Tuning a nanobody against a STAS domain protein

The target is a STAS domain-containing protein from Oceanospirillaceae.

Target sequence: MSVPTLTADGSNRALLRGDLTLATVTPLARRGCCLISAAEDSWTVDMSGVEQVSSAAVALLLNWYRYCQQRELTLSIVAMPERLRPILAISDLQPLFEPLLTPSQ

Starting nanobody, numbered sequentially along the chain: QVQLVESGGGLVQAGGSLRLSCAASGSISNIIVEGWYRQAPGKQRELVAAIFLGGIILYADSVKGRFTLSRDNAKNTVYLQMNSLKPEDTAVYYCNVDTPDDYWGQGTQVTVSS

Co-folded model of the target and the binder:
């Protein structure tokens, strides 16, 4: 029962924590887009604190990818949970996301 | 200046259908998420269905298989088709277009009698 958070860690980086569910992803999408709007050149989301994931997490990440794309920013994703890979594959999104990933640390 | 105009709410018997519409009065830039929320008396507002930037549509578990969200880009309108309605679907339904400048409709009442 962790409350999800997206916390700025500098102007181009944010830390994502908690459960990514239907109830939590729309506020997170908005929060991330606000942070992206203040970023320059690139924006990085660190997912090392993410606990539970579902298809809602894919919707969130694709949302941020497209928002970055509209602003000519490069999205980077650090420590994406491995459980998301099958969901990306089923959705045919793996080729889109693979270049954005940095391995777990 | 942009307004969201909801329509299609009303009173319906259980098992019936309604189609909600949400039309924007002008262009809205930087859309993050758009869709529908609902709030029953004494409860918190909850997401019913939303289209995320990138095209993924998410539904609340309580409405999956019964409600269908769609968008008509030519009319700048989002629709919520509600089938097999239940008394627990009774609520005020709010259209939302989520940008950094959050936009909400005034709400439309849906009442499902048993």
């Amino acid at each position: 029962m962790s409350v999800p958070t997206l916390t700025a860690d500098g102007s181009n980086r944010a830390l994502l924590r908690g459960d990514l569910t239907l109830a939590t992803v729309t506020p997170l999408a908005r929060r991330g887009c606000c942070l992206i709007s203040a970023a320059e050149d690139s924006w990085t989301v660190d997912m090392s604190g993410v606990e539970q994931v579902s298809s809602a997490a894919v919707a969130l990440l694709l949302n941020w990818y497209r928002y970055c794309q509209q602003r000519e920013l490069t999205l980077s994703i650090v420590a994406m949970p491995e459980r998301l890979r099958p969901i990306l594959a089923i959705s045919d999104l793996q080729p889109l996301f693979e270049p954005l990933l940095t391995p777990s640390q | 200046q942009v307004q969201l105009v909801e329509s299609g709410g009303g009173l319906v018997q259980a098992g019936g259908s309604l189609r909600l519409s949400c039309a924007a009065s002008g262009s809205i830039s930087n859309i993050i998420v758009e869709g529908w929320y609902r709030q029953a008396p004494g409860k918190q507002r909850e997401l019913v269905a939303a289209i995320f930037l990138g095209g993924i549509i998410l539904y609340a578990d309580s409405v999956k298989g019964r409600f269908t969200l769609s968008r008509d880009n030519a009319k700048n309108t989002v629709y919520l088709q509600m089938n097999s309605l239940k008394p627990e679907d009774t609520a005020v339904y709010y259209c939302n277009v989520d940008t950094p400048d959050d936009y909400w409709g005034q709400g439309t009442q849906v009442t499902v009698s048993s």

The structures and binding changes here all come from a computer model judging predicted interfaces, not from measurement.

What does the swap N30R do in the binder's CDR1?

Result: It is predicted to weaken binding. The original asparagine only grazes the target's R71, and an arginine puts a second positive charge close to that residue. Repulsion between the two is the likely cost, and the starting design remains the baseline.

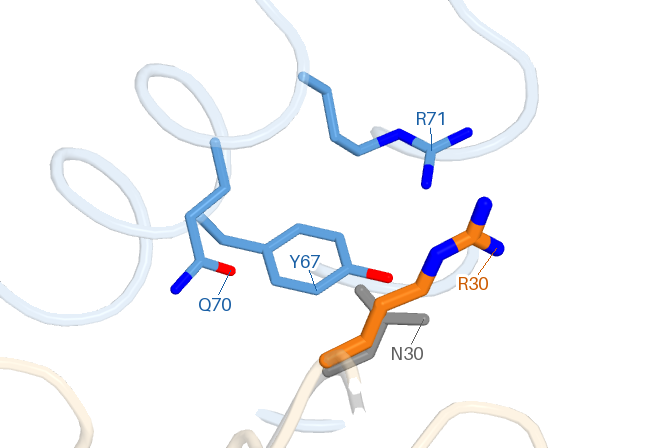
N30R near target Y67, Q70 and R71, with the old side chain in gray, the new one in orange and the target's residues in blue. Each close-up shows one of several predicted models, with close polar atoms joined by dashes; the description keeps to bonds found in a majority of the models.

How does L53F fare in CDR2?

Result: The calculation strongly disfavors it. The binder's L53 rests against target N63, R66 and Y67 and makes a backbone-to-backbone hydrogen bond with N63. With phenylalanine, the model finds no reliable way to dock the nanobody. Both residues are hydrophobic, so the trouble may be fitting a larger, rigid ring against this helical surface. L53 stays.

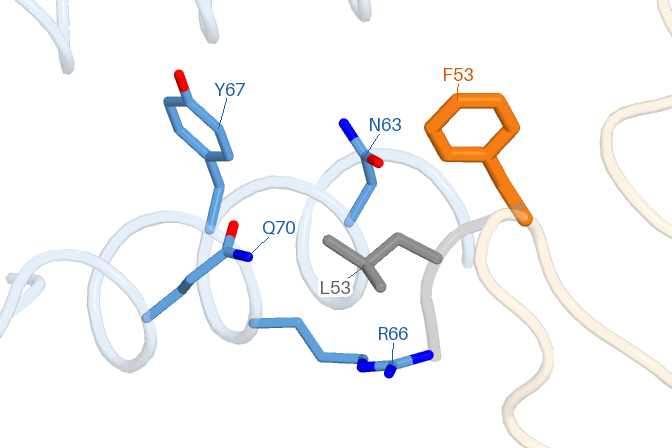
L53F with target N63, R66, Y67 and Q70.

What happens with D98G in CDR3?

Result: The swap is expected to enhance affinity. The binder's D98 forms a salt bridge with target R30, whereas glycine makes only marginal contact, and L53 also loses its backbone hydrogen bond to N63. Those losses don't explain a gain. One possibility is that the aspartate is awkward to accommodate here, and its charge dispensable because the binder's D102 already pairs with R30. D98G joins the baseline.

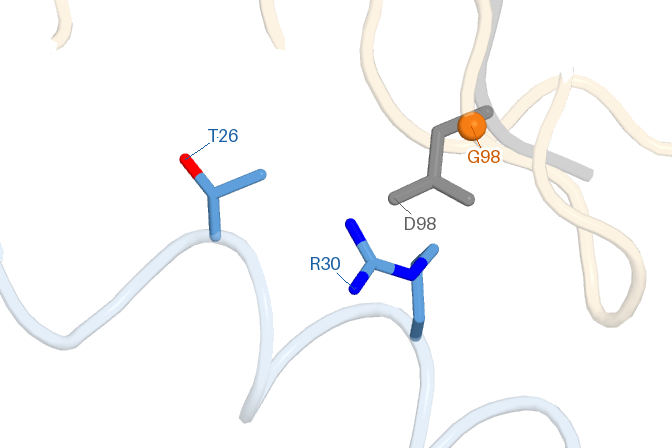
D98G with target T26 and R30.

What is the effect of L58W in CDR2?

Result: It is predicted to be very harmful. The binder's L58 sits against a hydrophobic patch made of target L22, A56 and A59, and the tryptophan variant yields no trustworthy complex. The patch probably cannot accommodate such a broad ring system while the rest of CDR2 stays in place. The leucine is kept.

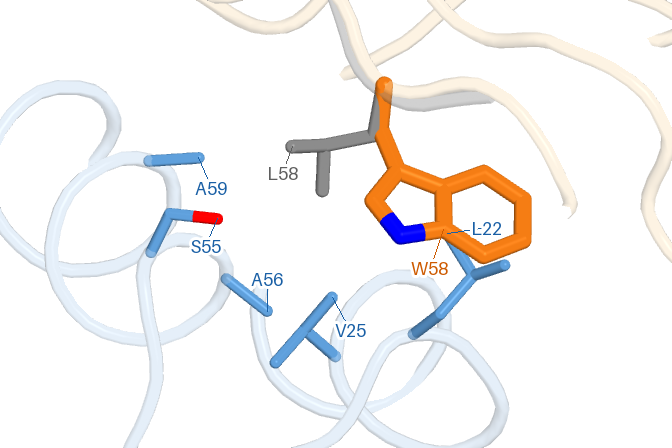
L58W, laid onto the earlier design's pose, with target L22, V25, S55, A56 and A59.

How does the interface respond to D102E in CDR3?

Result: The calculation favors it. Aspartate and glutamate both lie against target R30 and form a salt bridge with it, but after the swap the binder's D101 also gains a backbone hydrogen bond to that arginine. Glutamate's extra methylene may let the charges meet while the loop settles into a better position. The baseline now carries D98G and D102E.

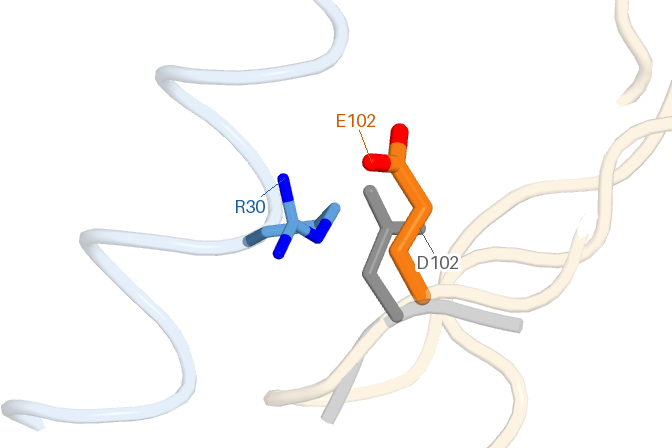
D102E with target R30.

What does L53D do in CDR2?

Result: It is expected to reduce affinity sharply. In this baseline, L53 lies across target N63, R66, Y67 and Q70, and aspartate trades all that for a hydrogen bond to Q70. The binder's I32 loses its backbone hydrogen bond to N63 and its contact with Y67, while its F52 loses touch with T26. A new contact between binder P100 and target C34 does not compensate.

An acid near R66 might look attractive, but no salt bridge appears. Together with L53F, this step suggests that the site needs both leucine's nonpolar surface and its shape. The swap is dropped.

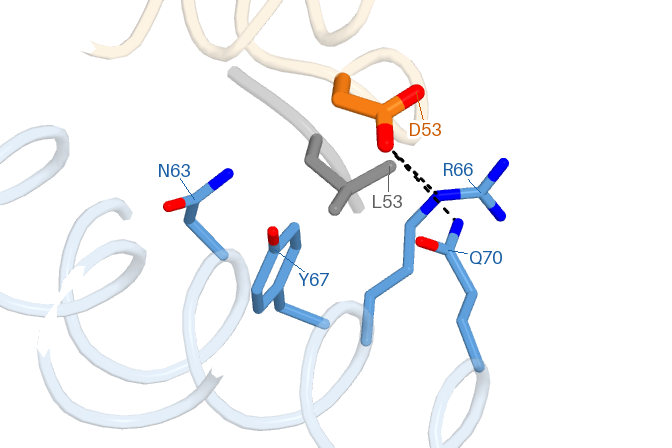
L53D with target N63, R66, Y67 and Q70.

What comes of V33I in CDR1?

Result: It is predicted to be harmless, with no clear benefit. Valine and isoleucine both touch target T26, though the binder's F52 loses contact with A29 in the variant. The added carbon seems to be tolerated without finding anything useful to do, so the baseline keeps V33.

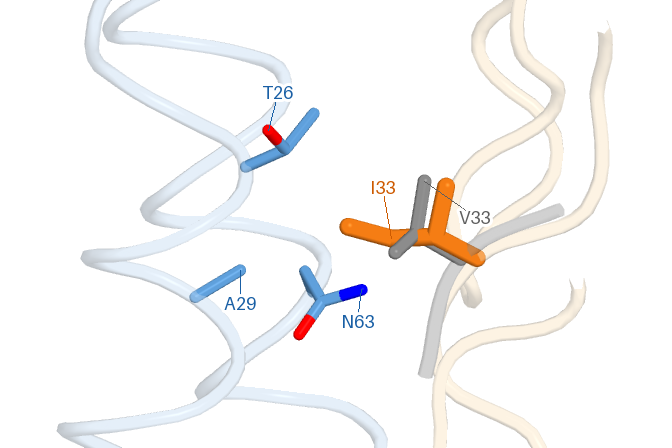
V33I with target T26, A29 and N63.

How does the charge reversal D101R play out in CDR3?

Result: Predicted binding is essentially unchanged. The binder's D101 hydrogen bonds to target R30 through its backbone, while arginine only brushes that residue. Since the aspartate makes no salt bridge, its negative charge may matter little, and the long arginine may be able to turn toward solvent. D101 is retained.

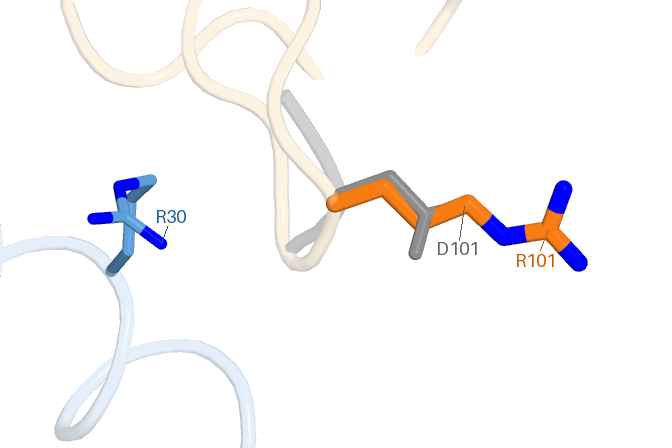
D101R with target R30.

What about P100L, one position earlier in CDR3?

Result: This swap is predicted to strengthen binding. Proline contributes a backbone hydrogen bond to target R30. Leucine keeps it and also reaches target C33 and C34, while the binder's V33 gains a contact with R30. Cysteine side chains are fairly hydrophobic, so covering them with leucine plausibly adds useful packing at no cost to the hydrogen bond. P100L enters the baseline alongside D98G and D102E.

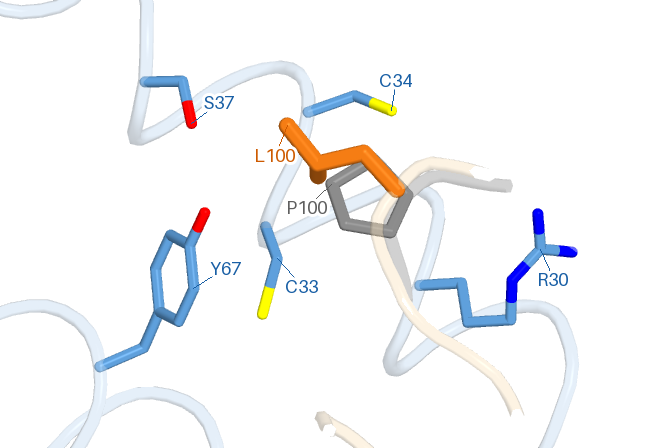
P100L with target R30, C33, C34, S37 and Y67.

What does G54R do in CDR2?

Result: It is strongly disfavored by the calculation. The binder's G54 makes only glancing contact with target L62 and R66, and with arginine the model cannot place the nanobody with confidence. A long side chain may crowd this spot, and a positive charge near R66 could add to the problem. Glycine stays.

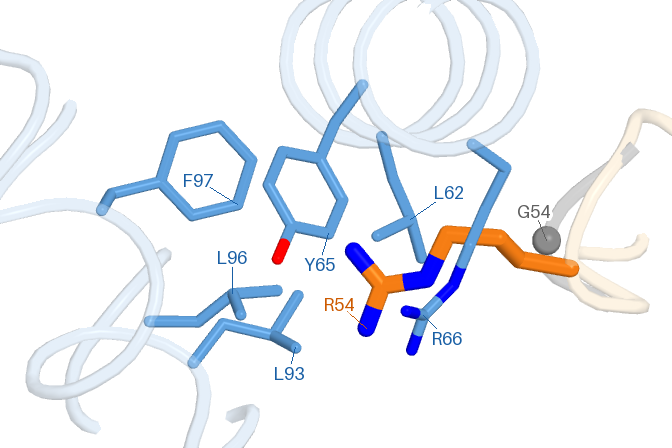
G54R, laid onto the earlier design's pose, with target L62, Y65, R66, L93, L96 and F97.

How does D101T fare in CDR3?

Result: It is predicted to weaken binding considerably. Threonine makes the same backbone hydrogen bond to target R30 as aspartate, so the contacts offer no explanation. Losing the negative charge is an unlikely cause, given that arginine is tolerated here. Threonine branches right next to the backbone and might strain the loop, but that is a guess. The baseline is unchanged.

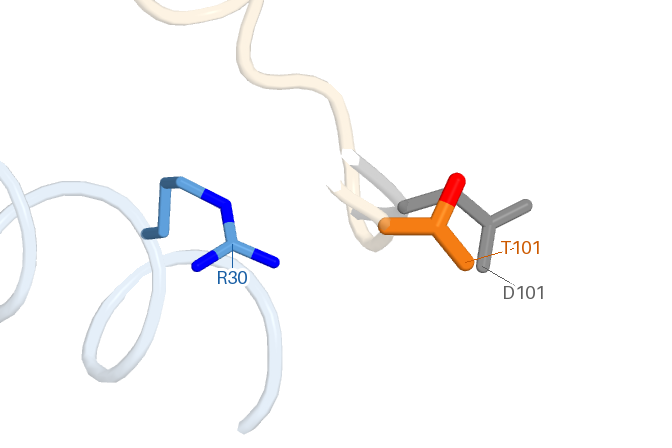
D101T with target R30.

What is the effect of I32K in CDR1?

Result: A large drop in affinity is expected. The binder's I32 nestles among target A29, R30, C33 and Y67, and its backbone hydrogen bonds to N63. The lysine variant has no dependable docked arrangement. It would probably have to bury a positive charge in a largely nonpolar site, right beside the target's R30. I32 is kept.

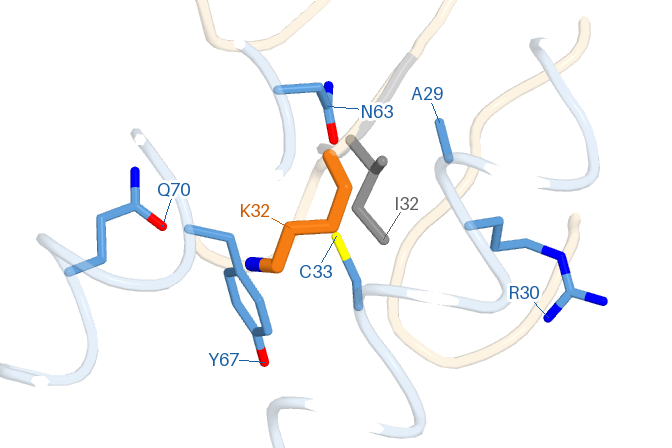
I32K with target A29, R30, C33, N63, Y67 and Q70.

What happens with G54L in CDR2?

Result: It is predicted to be very harmful. Leucine presses against target L62 and R66, which glycine only skims, and the binder's L53 gains a backbone hydrogen bond to N63. However, binder F52 loses target A29, and binder I56 loses target V58.

The new contacts apparently come at the expense of the loop's wider fit. Since both a charged and a nonpolar replacement score poorly, this position may need glycine's small size or its backbone freedom. G54 remains.

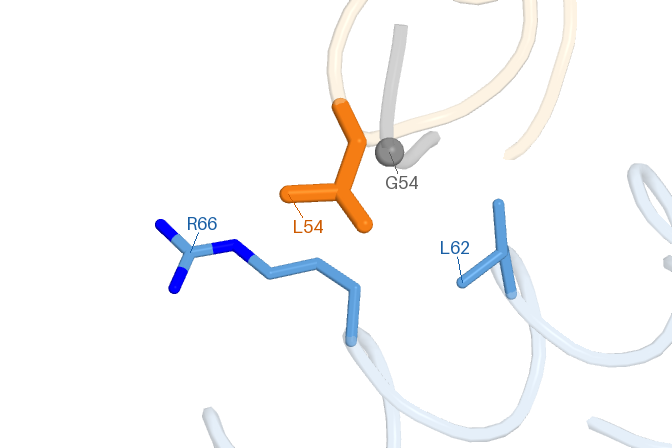
G54L with target L62 and R66.

How does L100W compare in CDR3?

Result: The calculation disfavors it. Tryptophan keeps the contact with target C34, reaches S37 and hydrogen bonds to Y67, but it gives up leucine's contact with C33 and the backbone hydrogen bond to R30. The large ring seems to pull this part of the loop off its anchor. Of the three residues tried here, leucine best combines reach with fit, and it stays.

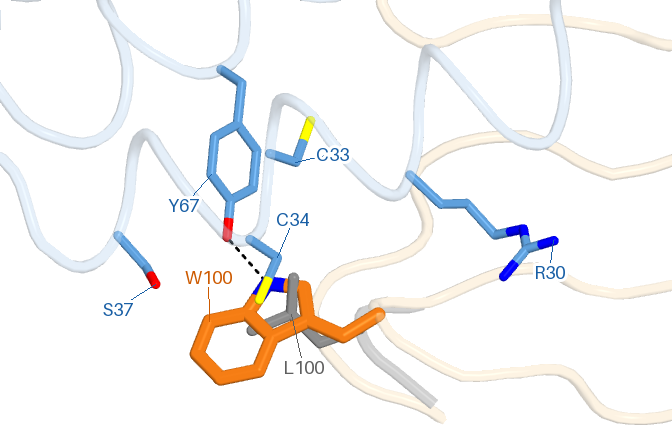
L100W with target R30, C33, C34, S37 and Y67.

What does G98A do in CDR3?

Result: The swap is predicted to be neutral. Alanine, like glycine, has hardly any contact with target R30, and the binder's V33 loses its own contact with that arginine. This suggests that the earlier gain from D98G owes more to removing the aspartate than to any flexibility unique to glycine. The baseline keeps G98.

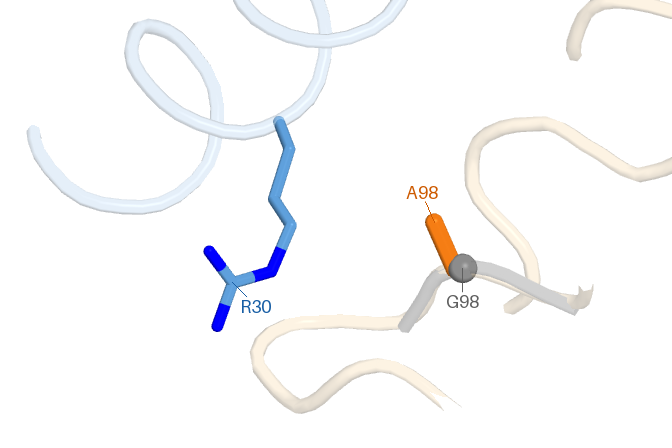
G98A with target R30.

How does the interface respond to F52H in CDR2?

Result: It is expected to reduce affinity greatly. The binder's F52 spreads across target V25, T26, A29, A59 and N63. Histidine still touches T26, A59 and N63, and adds hydrogen bonds to T26 and N63, but it loses V25 and A29. Elsewhere, binder V33 parts from target R30 and binder L47 from target L22.

Burying a polar ring means stripping water from it, and the new hydrogen bonds apparently cannot repay both that cost and the lost hydrophobic packing. F52 is retained.

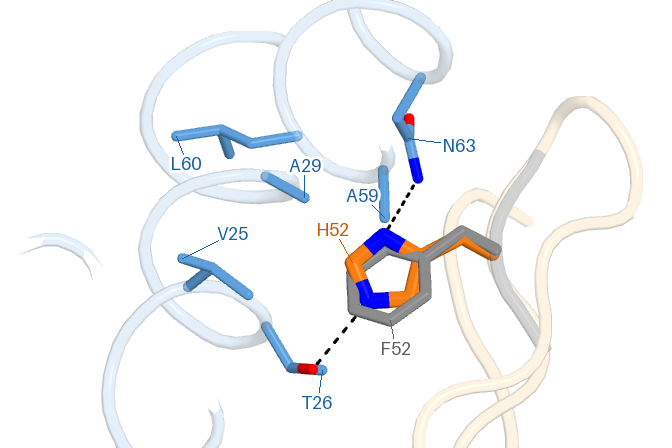
F52H with target V25, T26, A29, A59, L60 and N63.

What comes of L58I in CDR2?

Result: It is predicted to weaken binding. Isoleucine touches the same target residues as leucine, namely L22, A56 and A59, so the contacts alone don't account for the difference. Read alongside L58W, it suggests a patch sensitive to shape, where even moving a branch point worsens the fit. L58 stays.

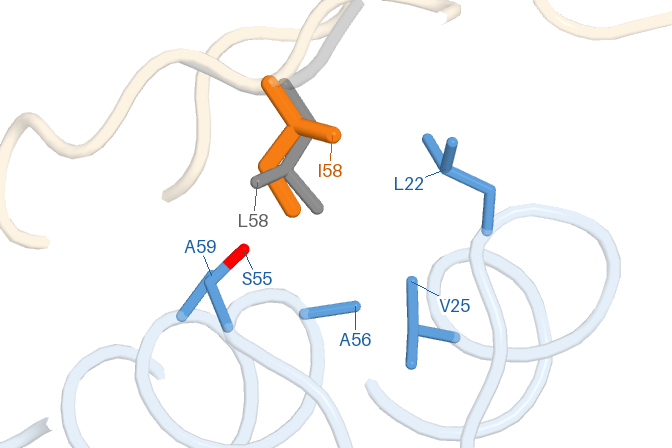
L58I with target L22, V25, S55, A56 and A59.

The best design carries D98G, P100L and D102E, all in CDR3. The calculation strongly favors it over the starting nanobody, and its interface is predicted with confidence.

Final sequence: QVQLVESGGGLVQAGGSLRLSCAASGSISNIIVEGWYRQAPGKQRELVAAIFLGGIILYADSVKGRFTLSRDNAKNTVYLQMNSLKPEDTAVYYCNVGTLDEYWGQGTQVTVSS

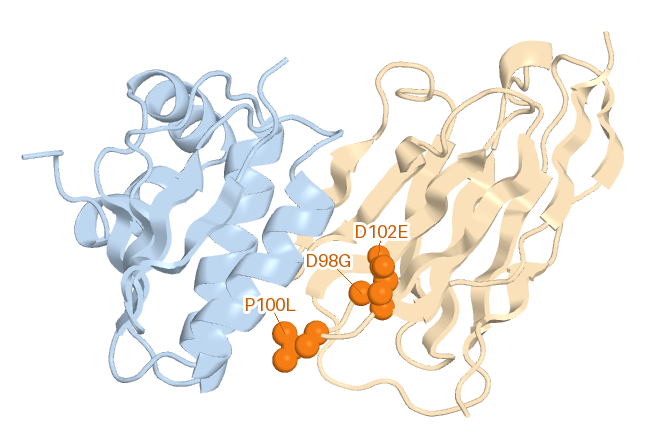
The whole final complex, with the target in pale blue, the binder in pale orange and the side chains that differ from the start as orange spheres.

So what does this target want from a binder? The predictions favor a closely fitted hydrophobic surface against its helices. On the binder, that means isoleucine at 32 against target A29, R30, C33 and Y67, phenylalanine at 52 over V25, T26, A29, A59 and N63, leucine at 53 along N63, R66 and Y67, and leucine at 58 on L22, A56 and A59. Glycine is preferred at 54, and either valine or isoleucine serves at 33. Binder L47 and I56 round out this surface, though neither is varied here.

For CDR3, the predictions favor a loop wrapped around target R30, with backbone hydrogen bonds from positions 99 to 101 and a glutamate at 102 for the salt bridge. Position 98 does best with a small, uncharged residue, and position 100 with a leucine that covers target C33 and C34.

They argue against polar or charged replacements at binder positions 32, 52 and 53, bulky rings at 53, 58 and 100, large side chains at 54, isoleucine at 58, threonine at 101 and a positive charge at 30, near target R71. On this surface, a new hydrogen bond is not expected to pay off when it costs well-fitted hydrophobic contact.